# Reading a minibinder's interface with EsaM

The target is EsaM, from Pseudomonadota.

Target sequence: MDLQWQRQTELWLRLMGASPQPSANSLTLNRGRDRVFLEQDQGRARLTLARSLPVPQRQPTLLRLLQLLQPEAGGGIPLRTWLAGDALWISAAAPPDSGAEQWTELARRQRRLLDRVMENPNENGQ

Starting minibinder: MKKETLEYIKKALEINGESALKEYLYQLKTLLSMLENEEISEEDKEKVRERIEVVKKAIKEAEQ

In silico complex, binder last:
Amino acid sequence: MDLQWQRQTELWLRLMGASPQPSANSLTLNRGRDRVFLEQDQGRARLTLARSLPVPQRQPTLLRLLQLLQPEAGGGIPLRTWLAGDALWISAAAPPDSGAEQWTELARRQRRLLDRVMENPNENGQ
Amino acid sequence: MKKETLEYIKKALEINGESALKEYLYQLKTLLSMLENEEISEEDKEKVRERIEVVKKAIKEAEQ
């Protein structure tokens, strides 16, 4: 574990409003109905959210999210999404040389996308 | 494809390098799996096909 990763993960936990925990290459937080994952992946941070959905909502919500995943939606950061288990997943690698502030913004952007597609089912019409 | 969309694809490649290709390939995998879902209307499948074309363009940009 390098010291820069340790410092940035400690700051990230504070920015996310989480209790301190030992630094690791992979951390998980619960934020309401969301699990938020921070992982070190090939020298970059990866931010992933998983939101549990009732069975009838899974496929329709995935479609709405895919309709919003234009390249613009991530601000130049490609996002991936999928269904696994009981949850809708969204994930992205943070930019190279980014730190906790950028990781936090990415996770918040991902959460806002999930909130948008669940709270306004017809919003994807445009 | 919109001019703005192409600019964001190029920005993603500048920021992310080869990792952008992996993300676009995963998006394509998800979109293709939705075409196999019998519960999705033909109208919605057409929306999926439109997104597939955008993602294919991003993949071509990433491979160059």

All structures and outcomes here were computed rather than measured, and real binding may differ.

## The end of helix 1 and the start of helix 2

The first mutant changed the binder's lysine 11 to threonine, and its predicted binding was on par with that of the parent, the best design so far. In helix 1, Lys11 had rested against the target's Gly76, whereas the shorter threonine found no lasting partner. That contact appeared dispensable, and the parent stayed unchanged.

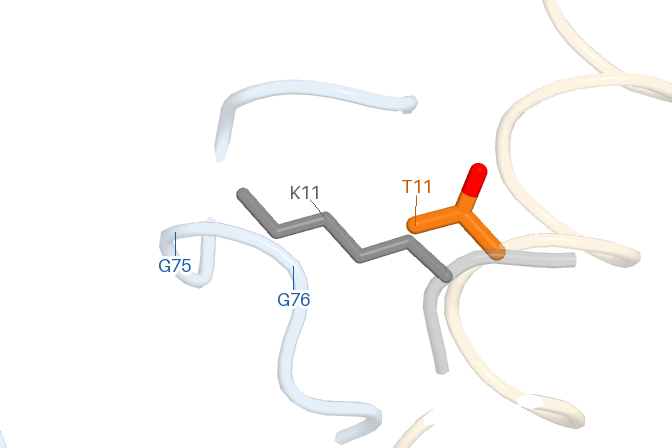
Lysine 11 to threonine, with the old side chain in gray, the new one in orange and the target's Gly75 and Gly76 in blue. Dashes in these pictures mark polar contacts in a single prediction; the description keeps to bonds found in a majority of the models.

With isoleucine 15 changed to valine, modelled binding held steady. Trimming one carbon removed this helix 1 residue's contact with the target's Pro95, and the binder's Asn16 and Ser19 each lost a hydrogen bond to the target's Arg44. None of these seemed essential, but the mutation was not kept.

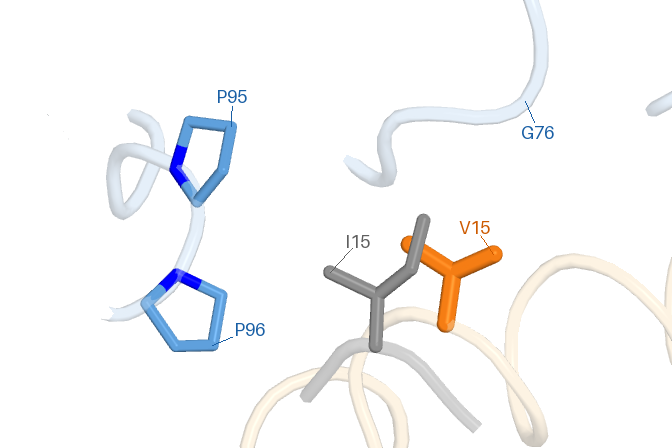
Isoleucine 15 to valine, with the target's Gly76, Pro95 and Pro96.

Taken together, isoleucine 15 to lysine and asparagine 16 to aspartate were predicted to strengthen binding. Lys15 made no steady contact, while Asp16 replaced hydrogen bonds to the target's Arg44 and Gly76 with a salt bridge to Arg44. Pairing opposite charges was a plausible source of the gain, although neither mutation was tested alone. Both were carried forward.

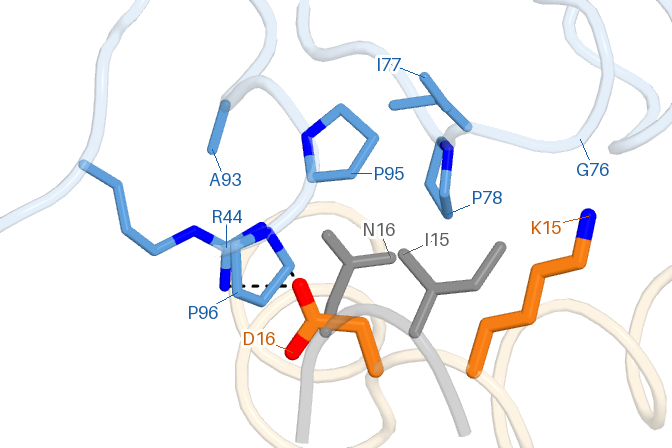
Asparagine 16 to aspartate and isoleucine 15 to lysine, with the target's Arg44, Gly76 and Pro95.

Next came lysine 22 to arginine, whose computed binding was stronger than the parent's. Both side chains reached from helix 2 to hydrogen-bond with the target's Gln42. Arginine offers more ways to donate such a bond, but the contacts did not explain the improvement. This mutant became the parent.

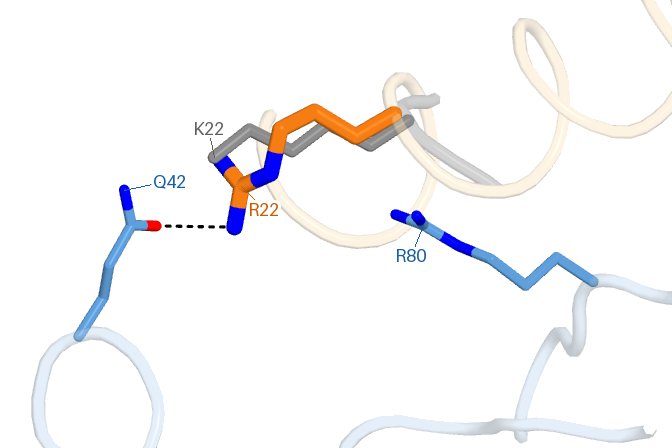
Lysine 22 to arginine, with the target's Gln42 and Arg80.

## Facing the target's leucines and Pro78

When methionine 34 went to phenylalanine and valine 48 to asparagine, predicted binding dropped sharply. Met34, in helix 2, had nestled against the target's Leu62 and Leu63, while Val48, in helix 3, only grazed Leu63. The mutant could not be placed reliably on the target and was discarded. A rigid ring may have fitted less well than flexible methionine, or polar asparagine may have unsettled helix 3.

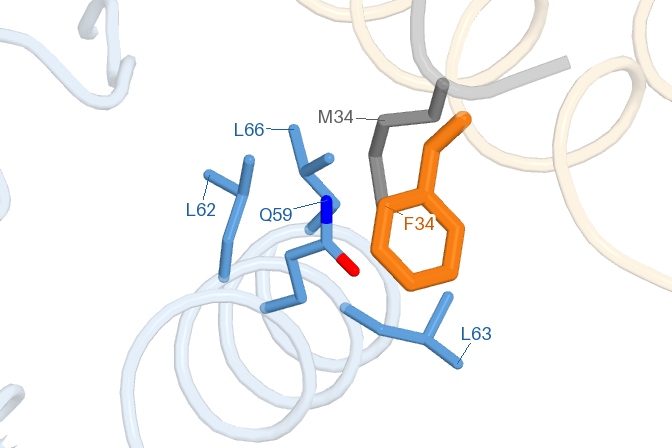
Methionine 34 to phenylalanine, with the target's Gln59, Leu62, Leu63 and Leu66.

The alanine 20 to tyrosine mutant was expected to bind far more weakly. Ala20, in helix 2, had just brushed the target's Pro78. Tyrosine made fuller contact, but the binder shifted and its Ala12 lost hold of that same proline. The ring probably needed more room than the site offered, and alanine stayed.

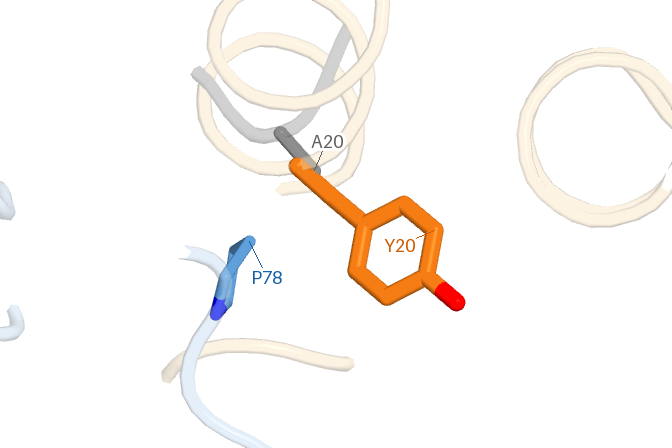
Alanine 20 to tyrosine, with the target's Pro78.

For alanine 20 to tryptophan with leucine 31 to tyrosine, modelled binding was much weaker than the parent's. Ala20 had sat at the edge of the target's Pro78, and Leu31 had leaned on the target's Leu66. No convincing bound arrangement emerged, so crowding by either aromatic ring was only a guess. Neither mutation was kept.

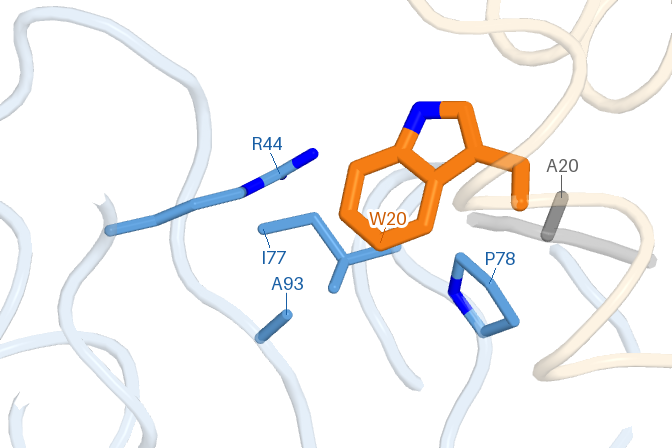
Alanine 20 to tryptophan, with the target's Arg44, Ile77, Pro78 and Ala93.

## Along the target's Arg80 strand and the loop before it

Changing tyrosine 26 to aspartate and threonine 30 to glutamate sent predicted binding steeply down. Both new helix 2 residues formed salt bridges with the target's Arg80. However, position 26 gave up the target's Trp82, and position 30, though now touching that tryptophan, lost the target's Leu62 and a hydrogen bond to the Thr81 backbone. The added charge pairs apparently could not replace the original fit, and the parent stood.

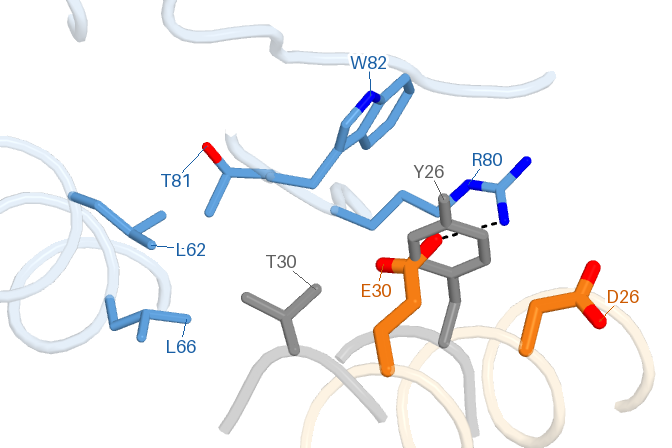
Threonine 30 to glutamate and tyrosine 26 to aspartate, with the target's Leu62, Arg80, Thr81 and Trp82.

A mutant combining tyrosine 8 to threonine with threonine 30 to leucine was computed to bind much more weakly. Tyr8, in helix 1, had lain against the target's Gln70 and Gly76, and Thr30 had bonded to the backbone of the target's Thr81. Leucine lacks a hydroxyl for such bonding, but with two mutations and no trustworthy pose, the cause remained open. Both were dropped.

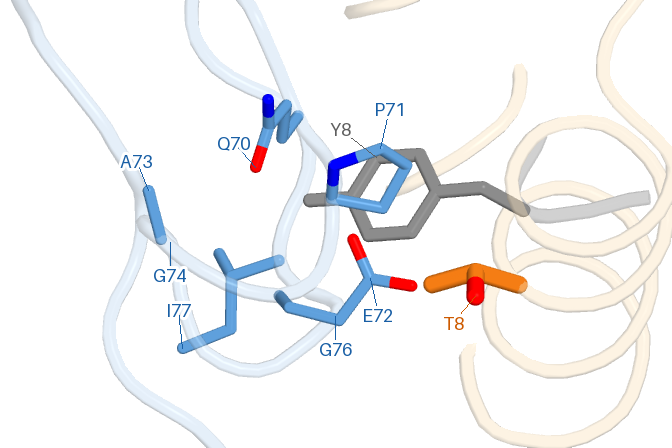
Tyrosine 8 to threonine, with the target's Gln70, Pro71, Glu72 and Gly76.

The next mutant carried arginine 22 to proline, tyrosine 24 to glutamine and tyrosine 26 to glutamine, and its predicted binding was weaker than the parent's. Pro22 lost the bond to the target's Gln42, position 24 moved from the target's Pro78 to Arg80, and Gln26 kept only the target's Trp82. The binder shifted, breaking the salt bridge from its Asp16 to the target's Arg44. Proline's tendency to distort helices may have contributed, and the set was rejected.

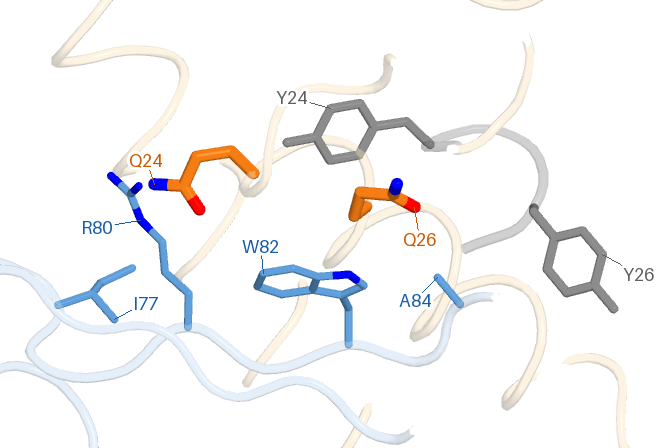
Tyrosines 24 and 26 to glutamine, with the old binder laid onto the new pose beside the target's Ile77, Arg80 and Trp82.

With glutamate 23 changed to serine, modelled binding fell a long way. From helix 2, Glu23 had formed salt bridges with the target's Arg46 and Arg80. Serine still touched the target's Pro78 but, being short and neutral, paired with neither arginine. This suggested that the negative charge mattered, and the parent kept glutamate.

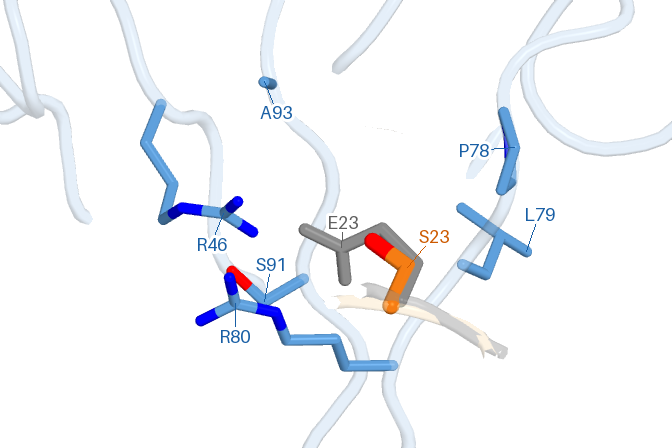
Glutamate 23 to serine, with the target's Arg46, Pro78 and Arg80.

The tyrosine 8 to lysine mutant was expected to bind more strongly. Where tyrosine had touched the target's Gln70 and Gly76, lysine lay along Pro71 and Glu72 in the same loop and formed a salt bridge with Glu72. Its flexible carbon chain and positive tip seemed to suit that patch, and Lys8 joined the parent.

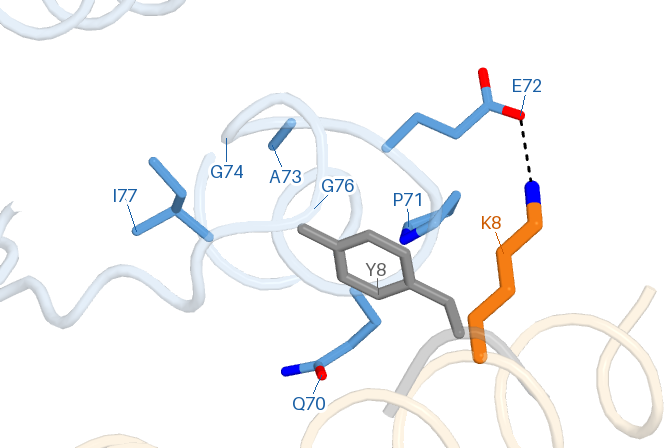
Tyrosine 8 to lysine, with the target's Gln70, Pro71, Glu72 and Gly76.

For threonine 30 to serine, computed binding was far weaker than the parent's. Serine preserved the hydrogen bond to the backbone of the target's Thr81 but touched the target's Leu66 instead of Leu62. The two side chains differ by just a methyl group, so threonine's shape probably mattered beyond its ability to hydrogen-bond. Thr30 was retained.

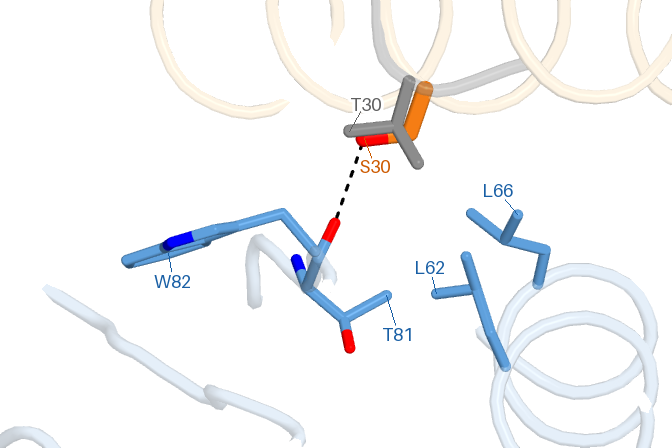
Threonine 30 to serine, with the target's Leu62, Leu66, Thr81 and Trp82.

## Between the target's Arg46 and Arg80

On changing glutamate 23 to aspartate, predicted binding dropped sharply. Aspartate kept the salt bridges to the target's Arg46 and Arg80 but, one carbon shorter, no longer packed against Pro78 or Arg80. In this setting, charge without that packing appeared insufficient, and the mutation was set aside.

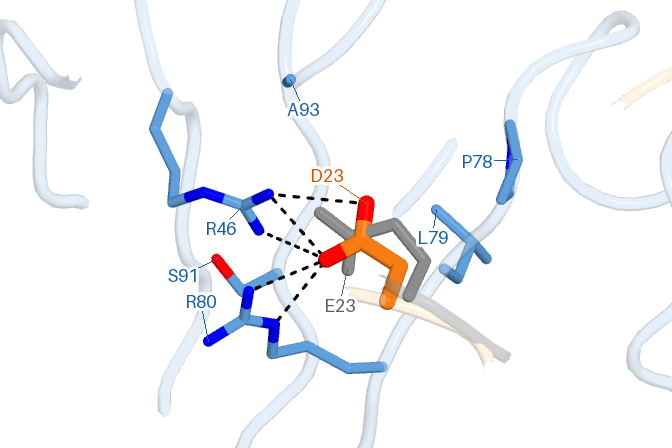
Glutamate 23 to aspartate, with the target's Arg46, Pro78 and Arg80.

The glutamate 23 to glutamine mutant was modelled as binding far more weakly. Glutamine has glutamate's reach but no charge to pair with the target's Arg46 and Arg80. No dependable pose was available to inspect, though the result suggested that length alone was also insufficient. The parent was unchanged.

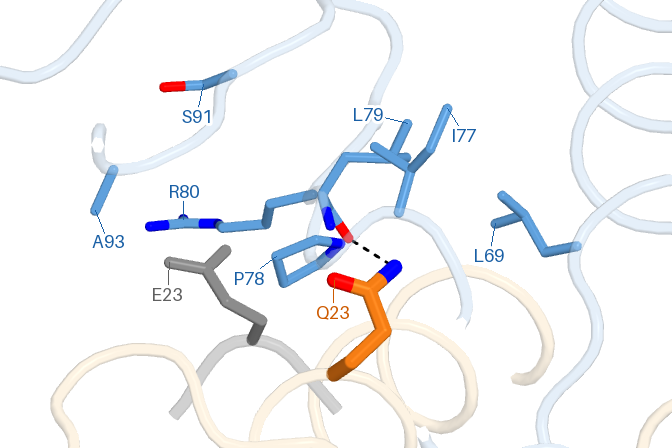
Glutamate 23 to glutamine, with the target's Pro78, Leu79 and Arg80.

Another mutant combined lysine 8 to tyrosine, glutamate 23 to aspartate and asparagine 37 to aspartate, and its predicted binding was stronger than the parent's. The binder settled into a shifted pose, where Asp23 bridged the target's Arg46 and Arg80 while also packing against Arg80 and Trp82. Position 8 lost its salt bridge to the target's Glu72, but the restored tyrosine met the target's Gln70 and Pro71 and hydrogen-bonded to the Leu79 backbone. In a binder loop, Asp37 turned a glancing contact with the target's Gln59 into a hydrogen bond.

All three mutations were kept. Aspartate 23 had fared badly alone, and tyrosine 8 had earlier lost to lysine, so their value probably depended on the combination and the new pose. No single mutation could be credited.

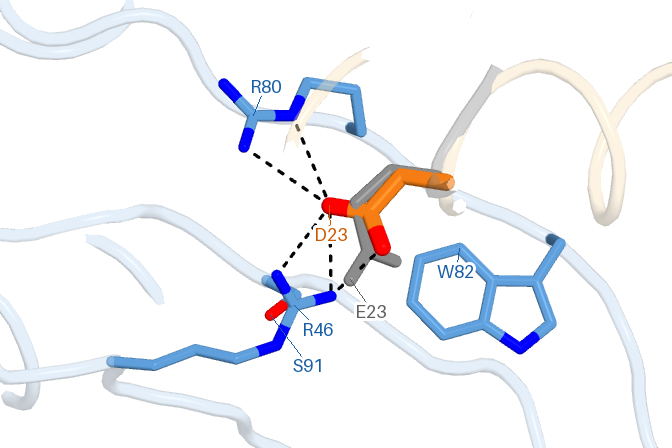
Glutamate 23 to aspartate, with the old binder laid onto the new pose beside the target's Arg46, Arg80 and Trp82.

With alanine 20 changed to valine, aspartate 23 to serine and tyrosine 24 to phenylalanine, computed binding fell steeply. All three parent residues had touched the target's Arg80, Ala20 only lightly, and Asp23 had also paired with the target's Arg46. The mutant had no reliable placement and was discarded. Losing the charge at 23 or adding bulk at 20 would fit the earlier results, but the effects could not be separated.

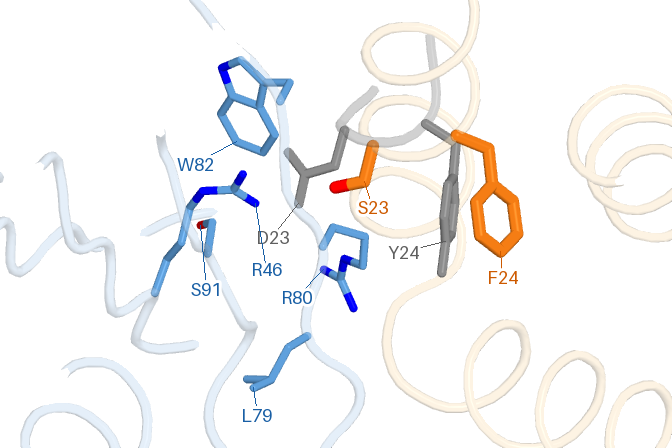
Aspartate 23 to serine and tyrosine 24 to phenylalanine, with the mutant laid onto the parent's pose beside the target's Arg46, Arg80 and Trp82.

## What EsaM wants from a binder

The best design overall was the mutant that brought together Tyr8, Asp23 and Asp37: MKKETLEYIKKALEKDGESALRDYLYQLKTLLSMLEDEEISEEDKEKVRERIEVVKKAIKEAEQ

It differed from the start by Lys15, Asp16, Arg22, Asp23 and Asp37. Its predicted binding was far stronger than the starting design's, and its interface was modelled with confidence.

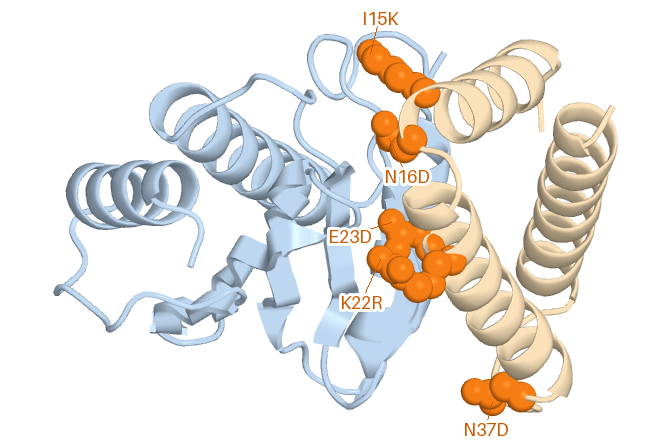
The whole final complex, with the target in pale blue, the binder in pale orange and the side chains that differ from the start as orange spheres.

The predictions favored acidic side chains placed precisely against the target's arginines: the binder's Asp16 against Arg44 and Arg80, and an acid at binder position 23 against Arg46 and Arg80. Position 23 did best when it also packed closely, as glutamate in the earlier pose or aspartate in the shifted one. Arginine was preferred to lysine at binder position 22, where it ended up paired with the target's Asp41.

Around these charges, the favored binder kept a small alanine at 20, threonine at 30 for bonding to the target's backbone, Tyr26 against the target's Trp82, and flexible Met34 against the target's Leu63, although the last two were only changed in combinations. Binder position 8 suited lysine or tyrosine, apparently depending on the pose.

The predictions argued against a neutral residue at 23, a bulky one at 20, or trimming threonine 30 to serine. They also disfavored trading the close-fitting residues at 26 and 30 for extra salt bridges.